The target, a DUF1499 domain-containing protein from Halieaceae, has the sequence: MYRFFTVTLITLLTAACTSAPQPPVAGESLPACGSFPNCVNSENGQGSASIAPIAATPTQWQALKDWLANRPDWSVETVQPNFLQAVATTPTMGYKDDVQLRYDASAQQVHVRSSSRLGIGDMGANRARVEQLRNHVSAQPR

The starting design, a minibinder of 77 residues, has the sequence: GELIDTRPSVEDIIRYYAQVMSKKQAEEIAKNYKKDAHENAKETIKFLRKEYGDKVDIEIIRDEDGLIKRLKIRLLQ

The site is built largely from loops. The binder's second helix lies across the target's Ser35 to Pro37 and Ile120 to Gly124, while its first helix reaches the target's Asp73, Pro91 and Gln132. Nothing here is measured: the structures and the effects of the edits all come from a predictive model.

## Candidate 1: Glu2 and Asn40

Aspartate in place of Glu2, with glutamate in place of Asn40, is predicted to bind far worse than the running best, initially the starting design. No reliable pose emerges. Glu2 has no lasting target contact, but Asn40, in the second helix, hydrogen-bonds to the backbone of the target's Pro37, Asp122 and Met123, and to the Asp122 side chain. Glutamate is longer, lacks the amide donor and brings negative charge toward Asp122, making it the likelier cause, though the edits are not separated.

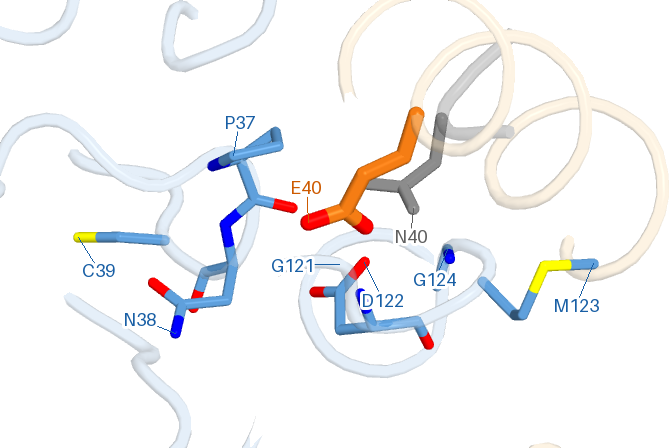
Glutamate in place of Asn40, laid onto the earlier pose near the target's Pro37, Asp122 and Met123, with the old side chain gray, the new one orange and target residues blue. The close-ups each come from a single predicted structure, whose polar contacts are dashed; the text follows the consensus of the predictions, so the two can differ.

## Candidate 2: Phe47 and Leu76

According to the prediction, tryptophan in place of Phe47 and isoleucine in place of Leu76 leave the binder's hold about the same. The larger ring still rests on the target's Phe36, Pro37 and Ile120, though no longer on Ser35, so this nonpolar patch seems to accept either aromatic. Neither residue at position 76 engages the target, and the pair is not kept.

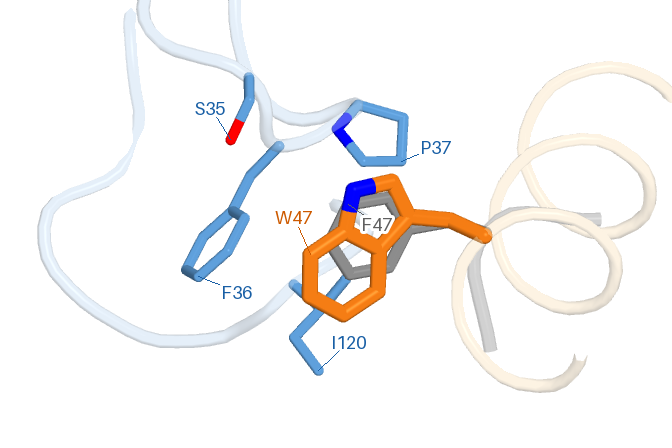
Tryptophan in place of Phe47, with the target's Ser35, Phe36, Pro37 and Ile120.

## Candidate 3: Lys69

With glutamate in place of Lys69, predicted affinity falls. Both side chains, on the binder's third strand, only graze the target's Met123. The charge reversal may matter, but the contacts do not explain the loss.

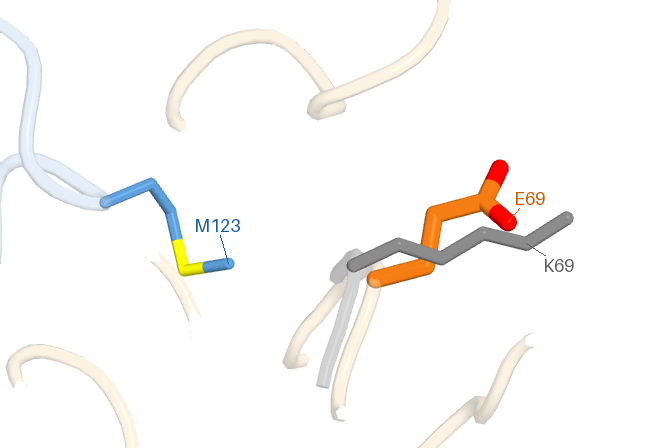
Glutamate in place of Lys69, with the target's Met123.

## Candidate 4: Lys46

The variant with glutamate in place of Lys46 is judged equivalent to the running best in modelled binding. This second-helix position makes no sustained target contact with either charge. The binder's nearby Glu43 gains a hydrogen bond to the target's Ser48, without evident benefit, and the edit is dropped.

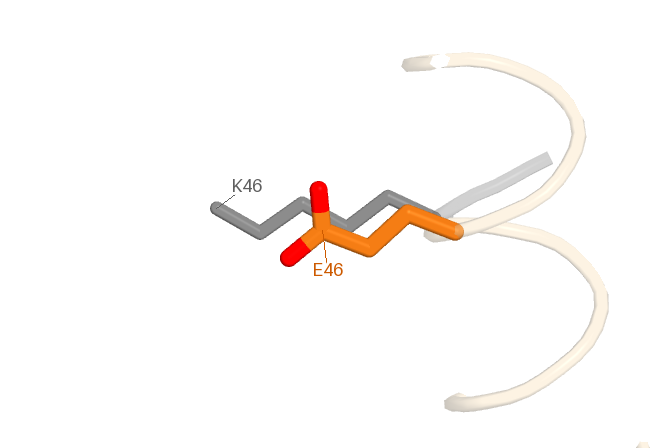
Glutamate in place of Lys46, with no target residue near enough to draw.

## Candidate 5: Met21 and Tyr52

Histidine in place of Met21 and isoleucine in place of Tyr52 are predicted to make the binder no better or worse at holding the target. The loop histidine hydrogen-bonds to the target's Gln132, where methionine packed. The isoleucine, on the second helix, meets the target's Leu9, whereas tyrosine brushed Ile120. The binder's Tyr33 and Phe47 also reach the target's Ala125 and Leu12, respectively. New contacts evidently need not bring a net gain, and neither edit is retained.

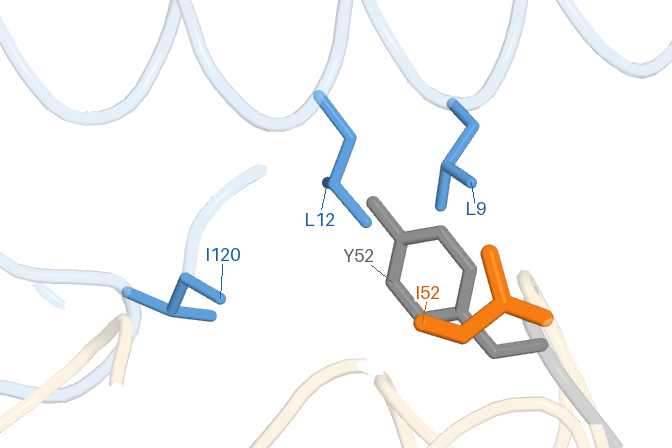
Isoleucine in place of Tyr52, with the target's Leu9, Leu12 and Ile120.

## Candidate 6: Ala37

Arginine in place of Ala37 sends predicted affinity sharply down. The alanine sits on the second helix directly against the target's Met123. Arginine keeps that contact, but the binder moves, suggesting that a long, charged side chain does not fit where a methyl group allowed close approach.

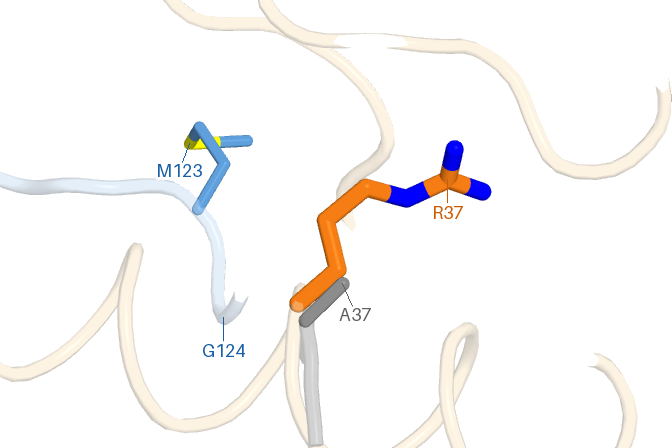
Arginine in place of Ala37, with the target's Met123 and Gly124.

## Candidate 7: Ala41 and Leu71

Set against the running best, arginine in place of Ala41 with threonine in place of Leu71 gives far weaker computed binding. The model cannot place the binder with confidence. Ala41, one turn beyond Ala37, also lies against the target's Met123, which Leu71 touches lightly from the third strand. Arginine may crowd the methionine, or threonine may weaken the binder's own packing.

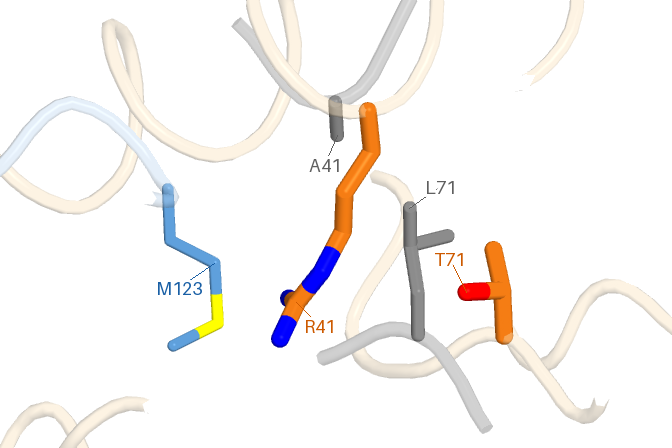
Arginine in place of Ala41 and threonine in place of Leu71, with the target's Met123.

## Candidate 8: Val10

The prediction is that phenylalanine in place of Val10 loosens the binder's hold. Valine, in the first helix, makes marginal contact with the target's Met123, and the ring makes no persistent target contact at all. So small a loss hardly explains the result, and the added bulk may instead disturb the binder's own packing.

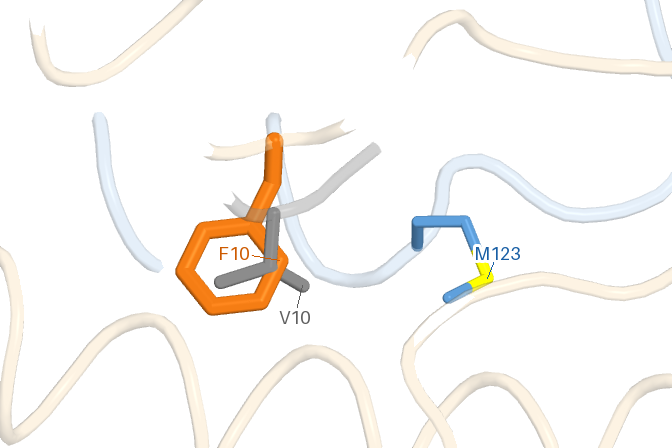
Phenylalanine in place of Val10, with the target's Met123.

## Candidate 9: Asn40

Predicted affinity drops steeply with glutamine in place of Asn40. No dependable pose remains. Glutamine keeps the neutral amide and adds only a methylene, so the hydrogen bonds to the target's Pro37, Asp122 and Met123 appear to require asparagine's exact reach. Length alone could therefore also account for the earlier result with glutamate.

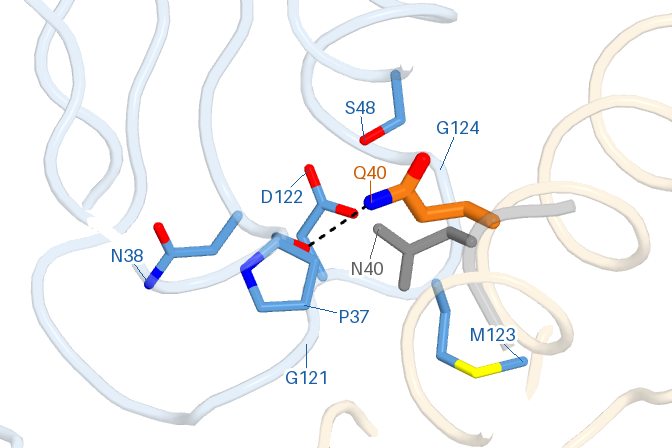
Glutamine in place of Asn40, laid onto the earlier pose near the target's Pro37, Asp122 and Met123.

## Candidate 10: Thr6

The variant with glutamate in place of Thr6 is judged better in modelled binding and becomes the running best. This first-strand position only trades a glancing contact with the target's Tyr95 for one with Met123, but the whole pose shifts. The binder's Asp5 now lies against the target's Gly121 and Met123, and its Tyr16 hydrogen-bonds to the backbone of the target's Thr89. The binder's Arg7 gives up packing with the target's Tyr95, a salt bridge to Asp97 and a hydrogen bond to Ser116. The gain probably comes from this new seating, since the glutamate itself touches so little.

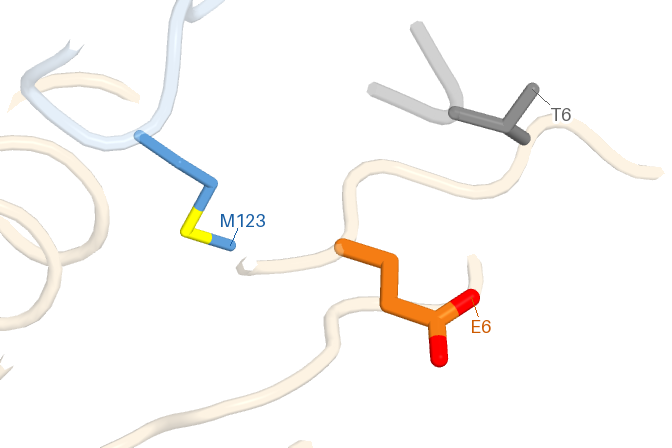
Glutamate in place of Thr6 near the target's Met123, with the old binder laid onto the new pose.

## Candidate 11: Glu6

According to the prediction, isoleucine in place of Glu6 makes the binder far worse at holding the target. No trustworthy pose is found, which the loss of a faint contact with the target's Met123 cannot explain. Both threonine and isoleucine fare worse than glutamate here, perhaps because a charged, flexible side chain suits the position better than a branched one.

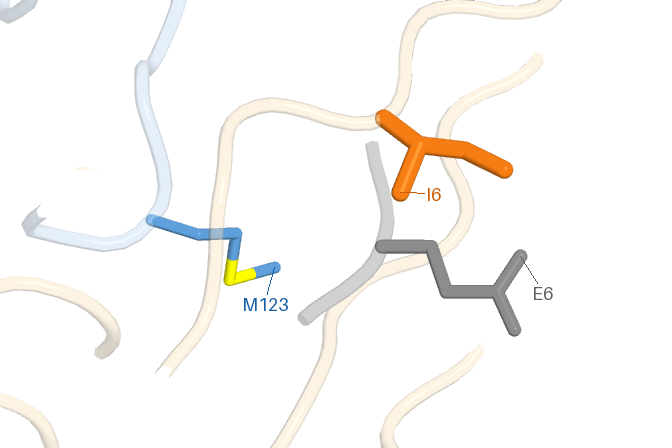
Isoleucine in place of Glu6, laid onto the earlier pose near the target's Met123.

## Candidate 12: Tyr16 and Leu71

With aspartate in place of Tyr16 and phenylalanine in place of Leu71, computed affinity is much lower. Tyr16 extends from the first helix over the target's Thr90 and Pro91, hydrogen-bonding to Asp73 and the Thr89 backbone. The shorter aspartate keeps only Pro91 of these and bonds to the target's Thr92 instead, while the phenylalanine presses on the target's Met123. The pose shifts, taking the binder's Asp5 off the target's Gly121 and Met123, and its Val20 off the target's Arg71. Losing the tyrosine is a plausible cause, but either edit could contribute.

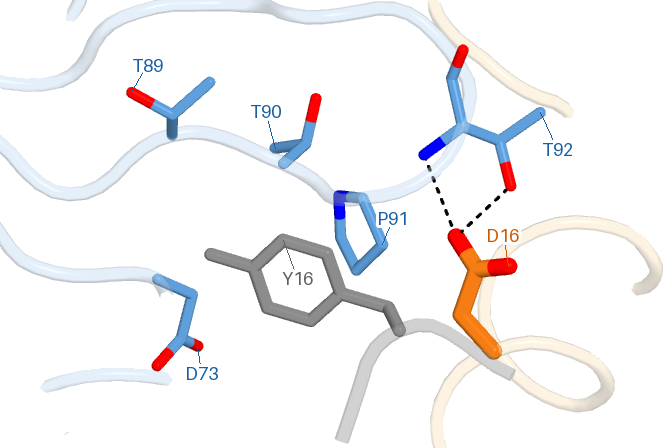
Aspartate in place of Tyr16, with the target's Asp73 and Thr89 to Thr92.

## Candidate 13: Asp5 and Ala37

Isoleucine in place of Asp5, paired with phenylalanine in place of Ala37, is predicted to bind far worse than the running best. The model settles on no convincing pose. Asp5 lies against the target's Gly121 and Met123, and Ala37 against that same methionine. Crowding by the ring would agree with the arginine result at position 37, although a contribution from isoleucine cannot be excluded.

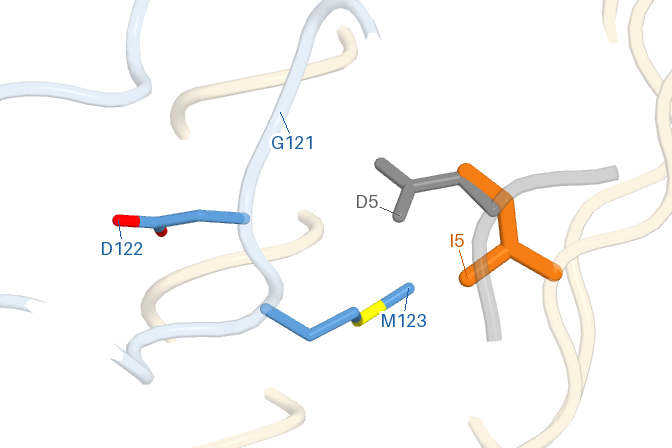
Isoleucine in place of Asp5, laid onto the earlier pose near the target's Gly121, Asp122 and Met123.

## Candidate 14: Asn40

Tryptophan in place of Asn40 is expected to weaken the binder's hold greatly. The placement becomes uncertain, as with glutamate and glutamine. A bulky indole is unlikely to reproduce the amide's bonds to the target's Pro37, Asp122 and Met123, and every replacement so far is consistent with a tight polar niche.

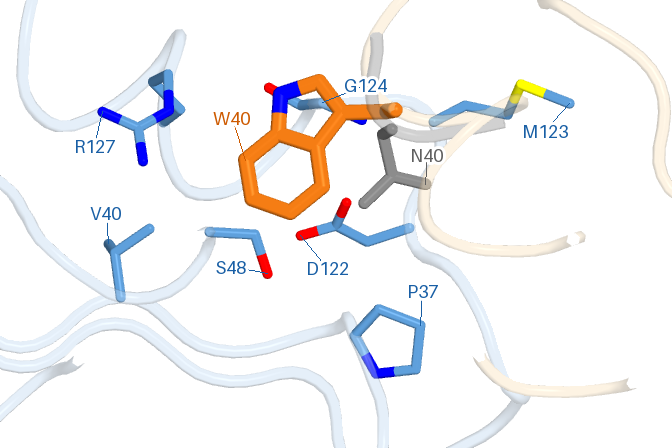
Tryptophan in place of Asn40, laid onto the earlier pose near the target's Pro37, Asp122, Met123 and Arg127.

## Candidate 15: Thr44

Valine in place of Thr44 brings a large fall in predicted affinity. Threonine, on the second helix, rests against the target's Ile120 and Gly121, whereas valine only skims these and Pro37. The binder shifts, its Arg7 returning to the target's Tyr95 as the contacts gained by its Asp5 and Tyr16 disappear. The side chains are similar in shape, which implicates the hydroxyl, although no hydrogen bond from it to the target is seen.

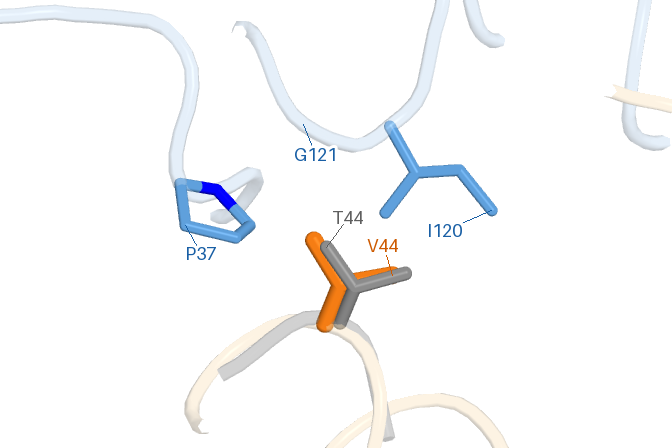
Valine in place of Thr44 near the target's Pro37, Ile120 and Gly121, with the old binder laid onto the new pose.

## Candidate 16: Thr44

Compared with the running best, isoleucine in place of Thr44 is judged far worse in modelled binding. It keeps the target's Gly121 but loses Ile120. The pose shifts, restoring the salt bridge from the binder's Arg7 to the target's Asp97 while the binder's Asp5 and Tyr16 lose their newer contacts. Extra nonpolar bulk does not compensate, supporting the inference that this position favors a small polar side chain.

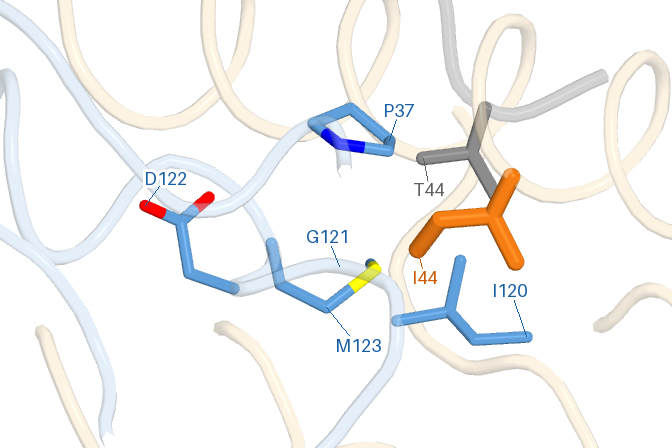
Isoleucine in place of Thr44, with the target's Pro37 and Ile120 to Met123.

## Candidate 17: Asp5

According to the prediction, glutamate in place of Asp5 improves the binder's hold, and the edit is carried forward. Aspartate only packed against the target's Gly121 and Met123. Glutamate stays against Gly121 and hydrogen-bonds to the backbone of Ile120 and Gly121, probably because the extra methylene brings its carboxylate within reach. The binder's Leu3 and Val20 also gain contact with the target's Leu13 and Trp67, respectively.

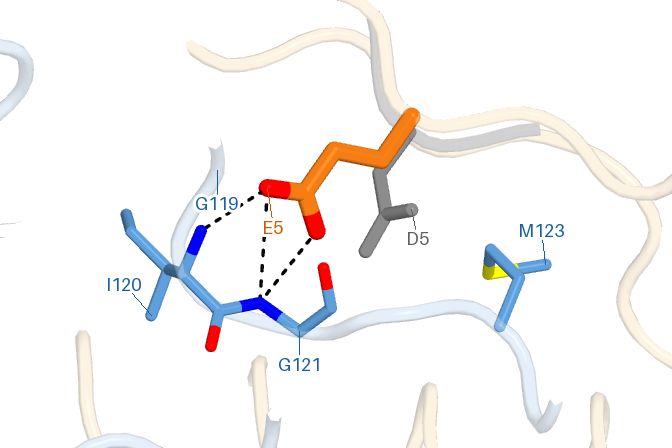
Glutamate in place of Asp5 near the target's Gly119 to Gly121 and Met123, with the old binder laid onto the new pose.

## Candidate 18: Gln25 and Asp36

With serine in place of Gln25 and histidine in place of Asp36, predicted affinity rises, and both edits join the running best. Both lie in the second helix, but position 25 stays clear of the target. Aspartate touched only the target's Arg127, while the histidine ring covers Gly124, Arg127 and Ala128. This broader packing is the likelier source of the gain, though neither edit is tested alone.

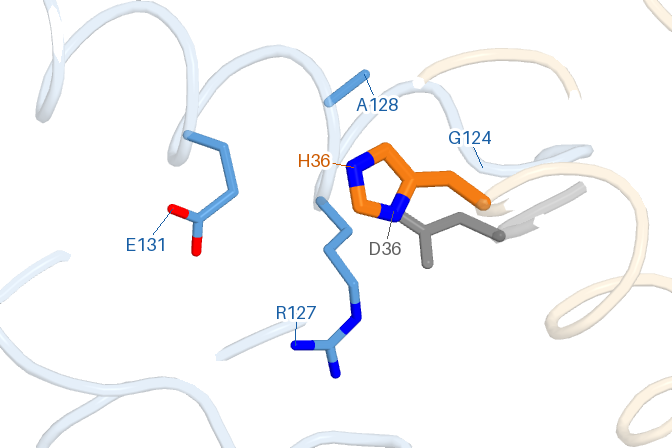
Histidine in place of Asp36, with the target's Gly124, Arg127, Ala128 and Glu131.

## The resulting design

The best design overall carries Glu5, Glu6, Ser25 and His36. It is predicted to bind far better than the starting design, with a confidently modelled interface.

Its sequence is: GELIEERPSVEDIIRYYAQVMSKKSAEEIAKNYKKHAHENAKETIKFLRKEYGDKVDIEIIRDEDGLIKRLKIRLLQ

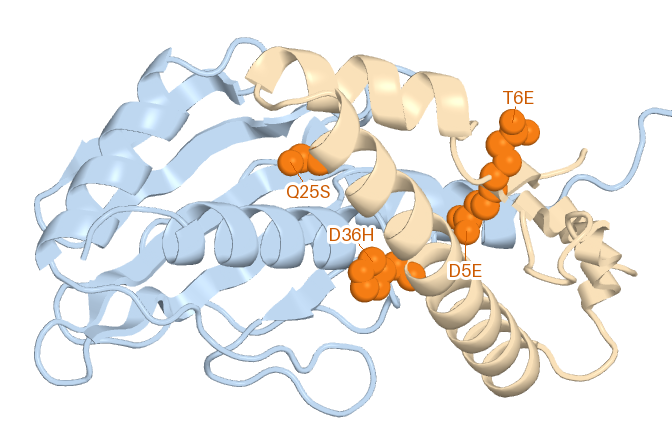
The final complex, with the target pale blue, the binder pale orange and the side chains that differ from the start as orange spheres.

The predictions favor a helix fitted closely to the target's loop from Ile120 to Gly124. On the binder, this calls for asparagine at position 40 to bond with the target's backbone, threonine at 44, and alanine at 37 and probably 41, against the target's Met123. On the first strand, glutamate is favored at 5, where it reaches the same loop's backbone, and at 6, where its effect seems indirect.

Rings suit the surrounding surface: phenylalanine or tryptophan at binder position 47 over the target's Phe36 and Pro37, and, on the evidence of paired edits, tyrosine at 16 over the target's Pro91 and histidine at 36 beside its Arg127. The predictions disfavor longer side chains at binder position 40, bulk against the target's Met123, and nonpolar replacements at binder positions 6 and 44, as well as phenylalanine at 10 and glutamate at 69. They do not favor preserving the salt bridge from the binder's Arg7 at the expense of the fit along the loop.